# Mutating a nanobody against asparagine synthase

The target was the glutamine-hydrolysing asparagine synthase of Parapedobacter.

Target sequence: MMRMYEVKDRLVTSALFWWYRITNREEAAILQIKTDQLTYLATPDLLNLYRAAKQVEQAQVAGMFIEAGCALGGSAIAIGKAKAKQRAFRIYDAFGMIPAPSDKDEADVHARYDEIKAGKSKGLGGNTYYGYTENLQDVVTSNLAKYGIPIQDNNIRLIKGYFEDTLYITEPVALAHIDCDWYASVMSCLIQIEPNLSPGGKIIFDDYVEWSGCRNAVDEYFSDKDGYVFTRVGRKLHVSKTLR

Starting nanobody, numbered sequentially along the chain: QVQLQESGGGLVQAGGSLRLSCAASGRTDSLFFMGWYRQAPGKEREFVATIILSGRTGYADSVKGRFTISRDNAKNTVYLQMNSLKPEDTAVYYCAAGNLIRGLGPRPDESEVDYWGQGTQVTVSS

Modelled complex:
């Protein structure tokens, strides 16, 4: 038979563990994205994306959220789950075959593009590579709804087309996730997004470490910019605009 | 929390070579740059070389062409290959690392260094 103080101690400990599990439910839902094979992001990078979006939301940074390049929508789900329901979120993607790289992109990028163009790229879990999916926009819309963030109810818009044709920003931006590999695509995003980035806002580059096109565009664009802090979070580059 | 451990210092004659190593341990996945500073007797600590996240490298003018920084990401280790050593290179060499920079150039300001090693002595005899 347990003594009264042992019962009280066990109840307090159980309440702390229960409270901890409740506060981690959103992150548990984010891990389901990996189980559903909706992202190429490693688990730590996916969680860090969610946490960065949550931090920007909690800091009440003015502006919309943007994703440029969403693949099957896994990162879009993570960002959408982090945001306040009514915060505007715009998702830009070709929703199909990516554009050709340019001579500003190095051999790593050209080799990857040639593989994709030849139909040799493999999708997650042996499925069709997302760039070969003809109804990708509908797939992403459905995936968002399955995760409890249908676009109609959550101020989410999917915008199909190449960024130079579609991504024109005239409103404040609080967070942008740039997941487009090629130099021209990254530069098109930066030219529109960075001038509108709010103080305390953040741009997250998915491919800075991995792809020369992203790396070269970012390095060139920010070479003459002040008021930014550059950090590594896992395998991703985070660029934060200072509060002034 | 990051710990930095230097090795490879020692005594060498002018014109000789040494290779310094710096192994990082702890939360190394937060590091944006690693590099080397040095302090000669009676002088202020000065920049020698860095390598940043992108792989770009930077060198002080006094060592350019003679020193090469490189990185082994699997081992979280940076190396400083020091060739054509001069008596003026005599100093304590410190491994340095930091979590952020405020410009993407490969020469972080010393105030951006978050972590320092204990230092390793390099002595170049004439």
């Amino acid at each position: 038979m347990m003594r009264m103080y042992e019962v009280k101690d066990r109840l307090v400990t159980s309440a702390l563990f229960w409270w901890y599990r409740i506060t981690n439910r959103e992150e548990a839902a984010i891990l389901q994205i990996k189980t559903d094979q909706l992202t190429y992001l490693a688990t730590p990078d996916l969680l860090n994306l969610y946490r960065a979006a949550k931090q920007v939301e909690q800091a009440q940074v003015a502006g919309m959220f943007i994703e440029a390049g969403c693949a099957l929508g896994g990162s879009a789900i993570a960002i959408g789950k982090a945001k306040a329901k009514q915060r505007a979120f715009r998702i830009y993607d070709a929703f199909g075959m990516i554009p050709a790289p340019s001579d500003k992109d190095e051999a790593d990028v050209h080799a990857r593009y040639d593989e994709i163009k030849a139909g040799k790229s493999k999708g997650l879990g042996g499925n069709t590579y997302y760039g070969y999916t003809e109804n990708l926009q509908d797939v992403v819309t459905s995936n968002l709804a399955k995760y409890g963030i249908p676009i109609q109810d959550n101020n989410i818009r999917l915008i199909k087309g190449y960024f130079e044709d579609t991504l024109y920003i005239t409103e404040p931006v609080a967070l942008a996730h740039i997941d487009c590999d090629w130099y021209a695509s990254v530069m098109s995003c930066l030219i529109q997004i960075e001038p509108n980035l709010s103080p305390g806002g953040k741009i997250i580059f998915d491919d800075y470490v991995e792809w020369s096109g992203c790396r070269n565009a970012v390095d060139e664009y920010f070479s003459d910019k002040d008021g930014y802090v550059f950090t590594r979070v896992g395998r991703k580059l985070h660029v934060s605009k200072t509060l002034r | 929390q990051v710990q930095l451990q230097e090795s490879g210092g020692g005594l060498v004659q002018a014109g000789g070579s040494l290779r310094l190593s710096c192994a990082a341990s702890g939360r190394t996945d937060s590091l944006f740059f690693m590099g080397w500073y040095r302090q000669a007797p009676g002088k202020e600590r000065e920049f020698v070389a860095t390598i940043i996240l992108s792989g770009r490298t930077g060198y002080a003018d006094s060592v350019k062409g003679r020193f090469t920084i490189s990185r082994d990401n699997a081992k979280n280790t940076v190396y400083l290959q020091m060739n054509s050593l001069k008596p003026e290179d005599t100093a304590v060499y410190y491994c340095a690392a930091g979590n952020l920079i405020r410009g993407l150039g490969p020469r972080p300001d010393e105030s951006e260094v978050d972590y320092w090693g204990q230092g390793t002595q390099v002595t170049v005899s004439s």

All structures and binding outcomes here were predicted from computer models of the interface, and none was measured.

## CDR1 and the target strand around Arg232

Mutating the binder's Ser30 to Ile and Phe32 to Leu, both in CDR1, increased predicted affinity. Position 30 only grazed target Arg232 with either side chain. The smaller Leu32 still rested against target Phe230 and Leu237, but no longer reached Thr231. Meanwhile, binder Leu31 and Asn99 gained backbone hydrogen bonds with target Arg232, so the loops may have settled more snugly against that strand. This variant became the template, the design on which further mutations were made.

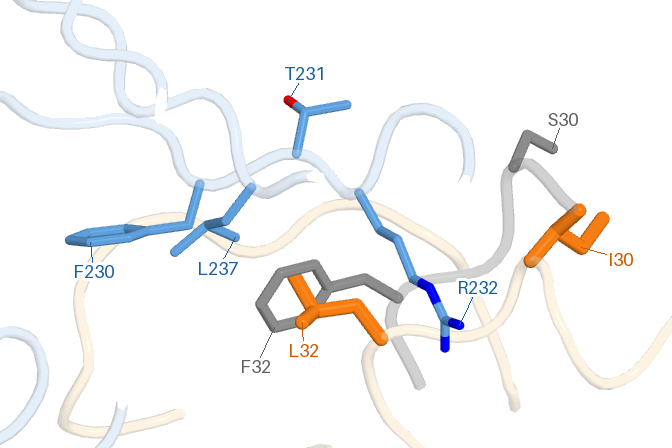
Phe32 to Leu and Ser30 to Ile, with old side chains in gray, new ones in orange, and target Phe230, Thr231, Arg232 and Leu237 in blue. Throughout, dashed lines are the polar contacts of just the one model drawn; the text follows the consensus of the predictions, so the two can differ.

Changing Asp29 to Tyr in CDR1, with Asn99 to Ser and Arg107 to Asp in CDR3, decreased predicted affinity sharply. In the template, Asp29 and Asn99 both hydrogen-bonded to target Arg232, while Arg107 had no lasting contact. The variant could not be placed reliably on the target, so disruption around Arg232 was only a possible explanation.

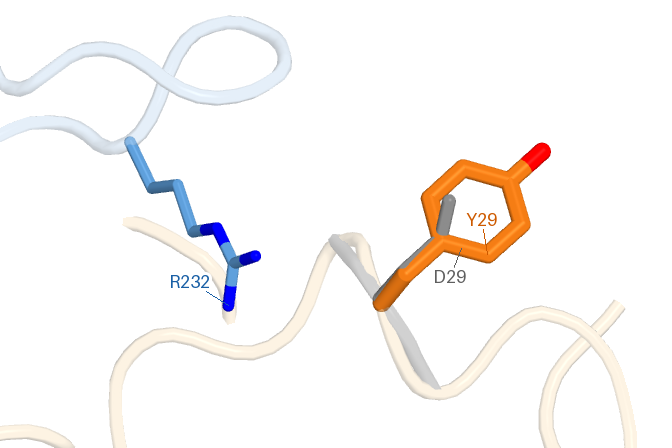
Asp29 to Tyr near target Arg232, with the variant overlaid on the template's pose.

Predicted affinity decreased when Leu32 went back to Phe and CDR3's Glu110 changed to Ile. The ring added contacts with target Thr231 and Arg232, but binder Asn99 lost a hydrogen bond to the Arg232 backbone. Position 110 made no stable contact in either form. The lost bond may have outweighed the extra packing, and the template was kept.

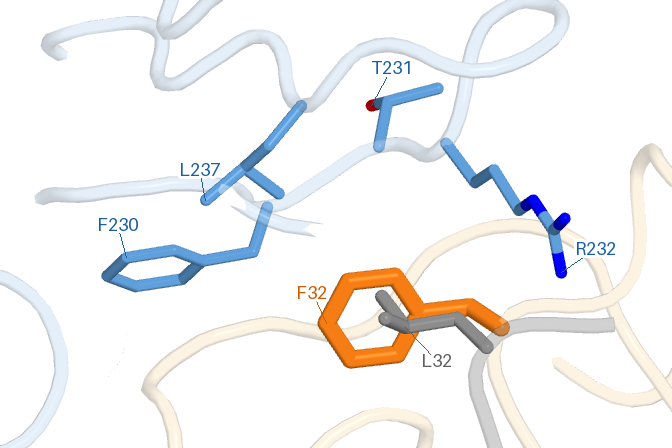
Leu32 to Phe beside target Phe230, Thr231, Arg232 and Leu237.

## The loops along the target's strands and helix

A variant combining Leu31 to Asp in CDR1, Ser54 to Val in CDR2 and Gly103 to Met in CDR3 showed a large decrease in predicted affinity. Each original residue had formed hydrogen bonds: Leu31 with target Arg232, Ser54 with target Tyr208 and Asp219, and Gly103 with the backbone of target Tyr228. Valine lacks serine's hydroxyl, but no trustworthy bound structure emerged, and no single mutation could be blamed.

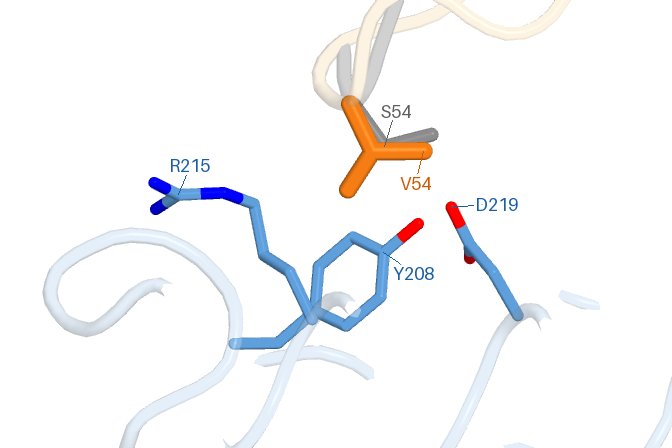
Ser54 to Val, superimposed on the template's pose, with target Tyr208, Arg215 and Asp219.

On its own, Leu32 to Phe decreased predicted affinity. Phe32 kept leucine's contacts with target Phe230 and Leu237 and also pressed against Arg232, while binder Asn99 lost its hydrogen bonds to that residue. Binder Leu104 also shifted from target Asp219 to Val218. In this template, the bulkier ring apparently interfered with CDR3 pairing along the target strand.

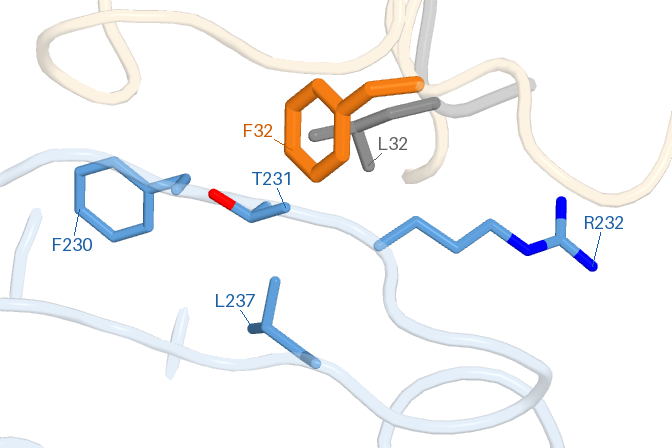
Leu32 to Phe alone, with target Phe230, Thr231, Arg232 and Leu237.

When Leu32 to Phe came with Ile101 to Val and Pro106 to Ala in CDR3, predicted affinity increased. Phe32 now lay against target Tyr208 as well as Phe230, Arg232 and Leu237, and binder Asn99 held on to its hydrogen bonds. Val101 kept isoleucine's backbone pairing with target Phe230 and added packing against it. Position 106 had no lasting contact before or after, and binder Gly103 lost its backbone bond to target Tyr228.

The CDR3 mutations may have let the loop accommodate the ring, a reminder that a mutation's effect can depend on its neighbours. This variant became the template.

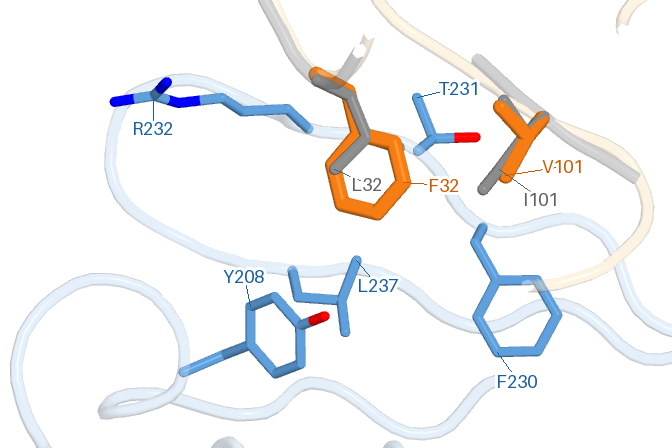
Leu32 to Phe and Ile101 to Val among target Tyr208, Phe230, Thr231, Arg232 and Leu237.

Reverting Ile30 to Ser left predicted affinity essentially unchanged. Both side chains merely brushed target Arg232, which suggested that the earlier CDR1 gain had owed more to position 32. The template retained Ile30.

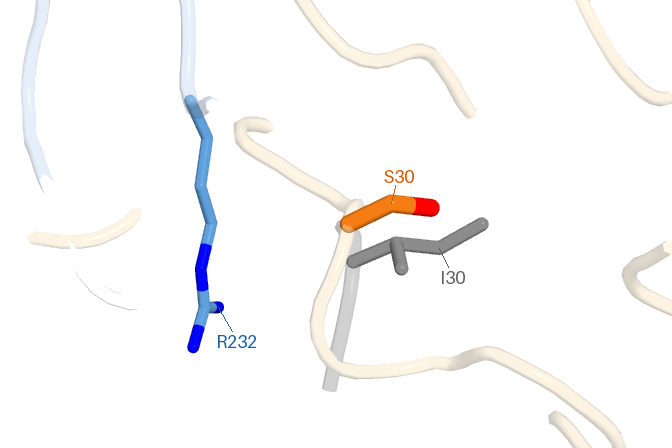
Ile30 to Ser next to target Arg232.

## CDR2 at the helix and CDR3 at Phe230

Together, Leu31 to Thr and Ser54 to Tyr decreased predicted affinity steeply. Thr31 preserved the backbone hydrogen bond to target Arg232. Tyr54 stayed against target Arg215 and reached Val209, but gave up serine's hydrogen bond to Asp219 in the target helix, and binder Leu104 moved from Asp219 to Val218. Position 54 thus looked the likelier cause, although the mutations were not tested separately.

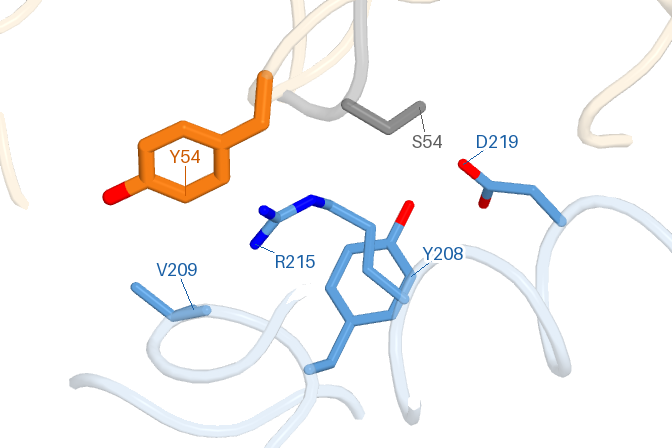
Ser54 to Tyr with target Tyr208, Val209, Arg215 and Asp219.

Returning Val101 to Ile brought a decrease in predicted affinity. The backbone hydrogen bond with target Phe230 survived, but the packing against that residue disappeared. This single mutation showed that valine mattered to the template. Isoleucine is only one carbon larger, so the site seemed to reward a close fit more than added hydrophobic bulk.

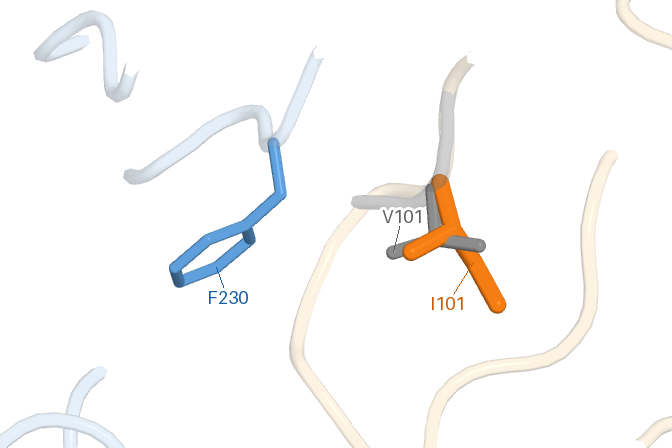
Val101 to Ile beside target Phe230.

With Ser54 mutated to Arg, predicted affinity decreased greatly. Serine had sat against target Arg215 while hydrogen-bonding to Asp219. An arginine might in principle have paired with that aspartate, but in the model it lost the bond and put its positive charge close to Arg215. Binder Arg56 also lost contact with Asp219. Repulsion and the missing bond probably both contributed.

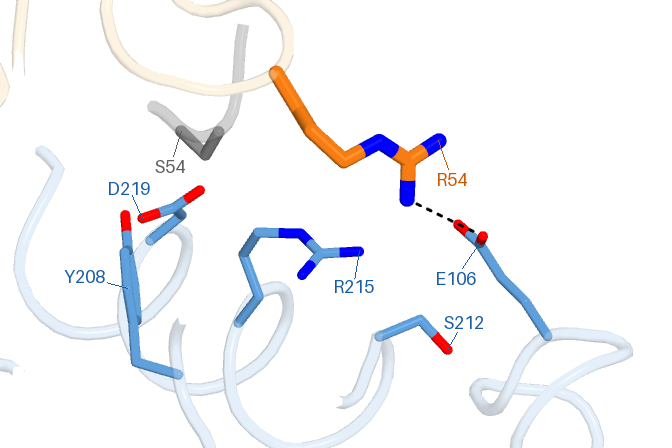
Ser54 to Arg amid target Glu106, Tyr208, Ser212, Arg215 and Asp219.

## Backbone contacts and the flanks of CDR3

Replacing Asp29 with Thr in CDR1 decreased predicted affinity. Aspartate had made a backbone hydrogen bond to target Arg232, which threonine hardly reached. Binder Leu31 also lost its bond to Arg232, and Leu100 left target Thr231. New hydrogen bonds from binder Ile30 and Asn99 to Arg232 apparently did not make up for the rearrangement.

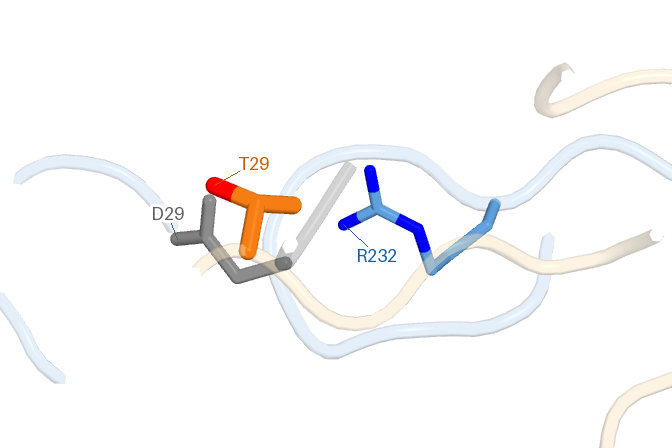
Asp29 to Thr near target Arg232.

The CDR3 mutation Gly103 to Ile led to a decrease in predicted affinity. Glycine had skimmed target Tyr228 and Phe230, and isoleucine made similarly faint contact with Lys225 and Phe230. Binder Phe32, Ser54 and Leu104 gained packing, but Leu31 and Asn99 lost backbone hydrogen bonds to target Arg232. A branched residue in place of flexible glycine may have shifted how the loops sat along the strand.

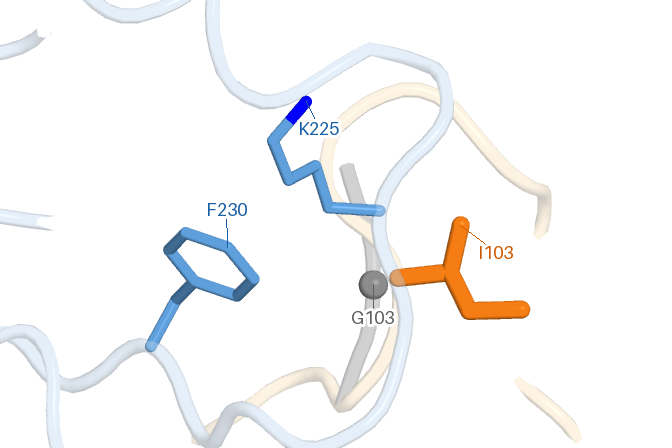
Gly103 to Ile with target Lys225 and Phe230.

Predicted affinity increased when Glu110 alone was mutated to Ile. Neither residue made steady contact with the target, so the contacts did not explain the gain. The same mutation had earlier been part of a losing variant, but its partner there, Leu32 to Phe, had been unfavorable by itself in that template. The Ile110 variant became the new template.

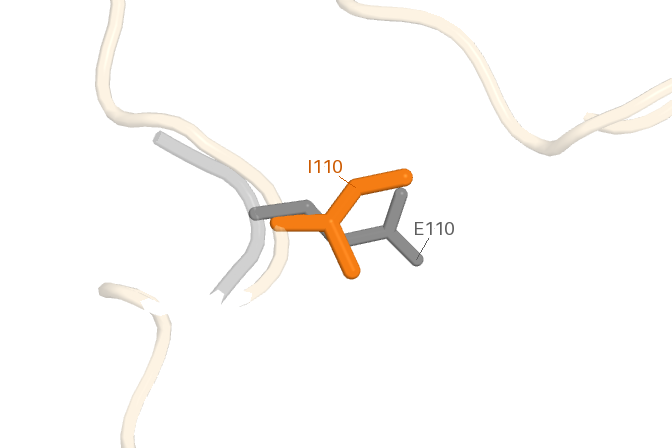
Glu110 to Ile, with the previous binder overlaid on the new pose and no target residue near enough to draw.

Pairing Ser54 to Thr with Gly103 to Glu produced a large decrease in predicted affinity. Thr54 leaned on target Tyr208 and Arg215 but, despite its hydroxyl, did not hydrogen-bond to Asp219. Glu103 brought a negative charge near target Asp226, and binder Leu104 came away from target Asp219 and Phe222. Either the lost bond or the repulsion could have been responsible, and the template was kept.

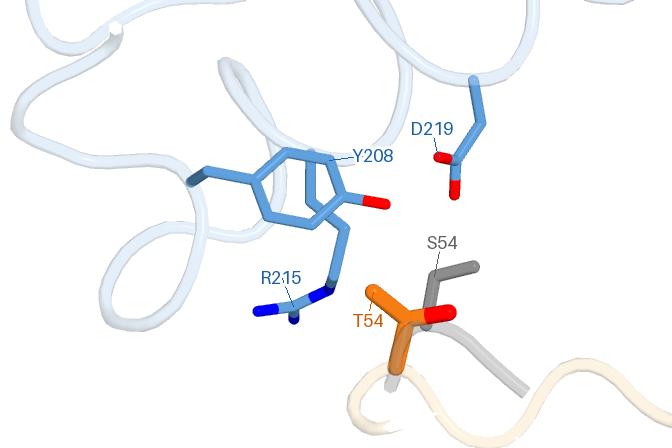
Ser54 to Thr beside target Tyr208, Arg215 and Asp219.

## The interface as a whole

The best design carried Ser30 to Ile, Ile101 to Val, Pro106 to Ala and Glu110 to Ile. Its predicted affinity was far higher than that of the starting nanobody, and its interface was modelled with confidence.

Final sequence: QVQLQESGGGLVQAGGSLRLSCAASGRTDILFFMGWYRQAPGKEREFVATIILSGRTGYADSVKGRFTISRDNAKNTVYLQMNSLKPEDTAVYYCAAGNLVRGLGARPDISEVDYWGQGTQVTVSS

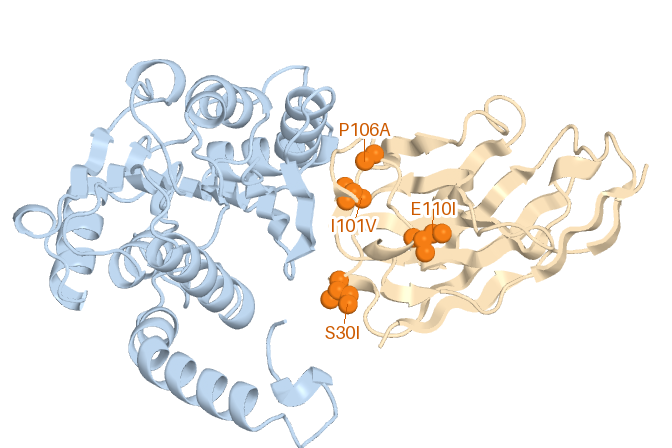
The whole final complex, with the target in pale blue, the binder in pale orange and the side chains that differ from the start as orange spheres.

The predictions favored a binder that hydrogen-bonded along the target strand, with Asp29, Leu31 and Asn99 holding target Arg232 and Val101 pairing with target Phe230. Hydrophobic side chains surrounded these bonds: binder Phe32 and Leu104 met target Phe230, Leu100 covered target Val229 and Thr231, and Leu53 lay on target Tyr208 and Val209.

Among binder positions, 101 preferred valine to isoleucine, 103 did best as glycine, and 54 favored a small serine able to bond to target Asp219. Position 32 preferred leucine beside the original CDR3, and phenylalanine worked alongside Val101 and Ala106, where leucine was not tested. Position 30 accepted serine or isoleucine, while 110 favored isoleucine for no evident structural reason.

The models argued against larger residues at binder positions 54 and 103, positive charge beside target Arg215 and, less certainly, negative charge beside target Asp226. They also disfavored extra packing that came at the cost of backbone hydrogen bonds to target Arg232.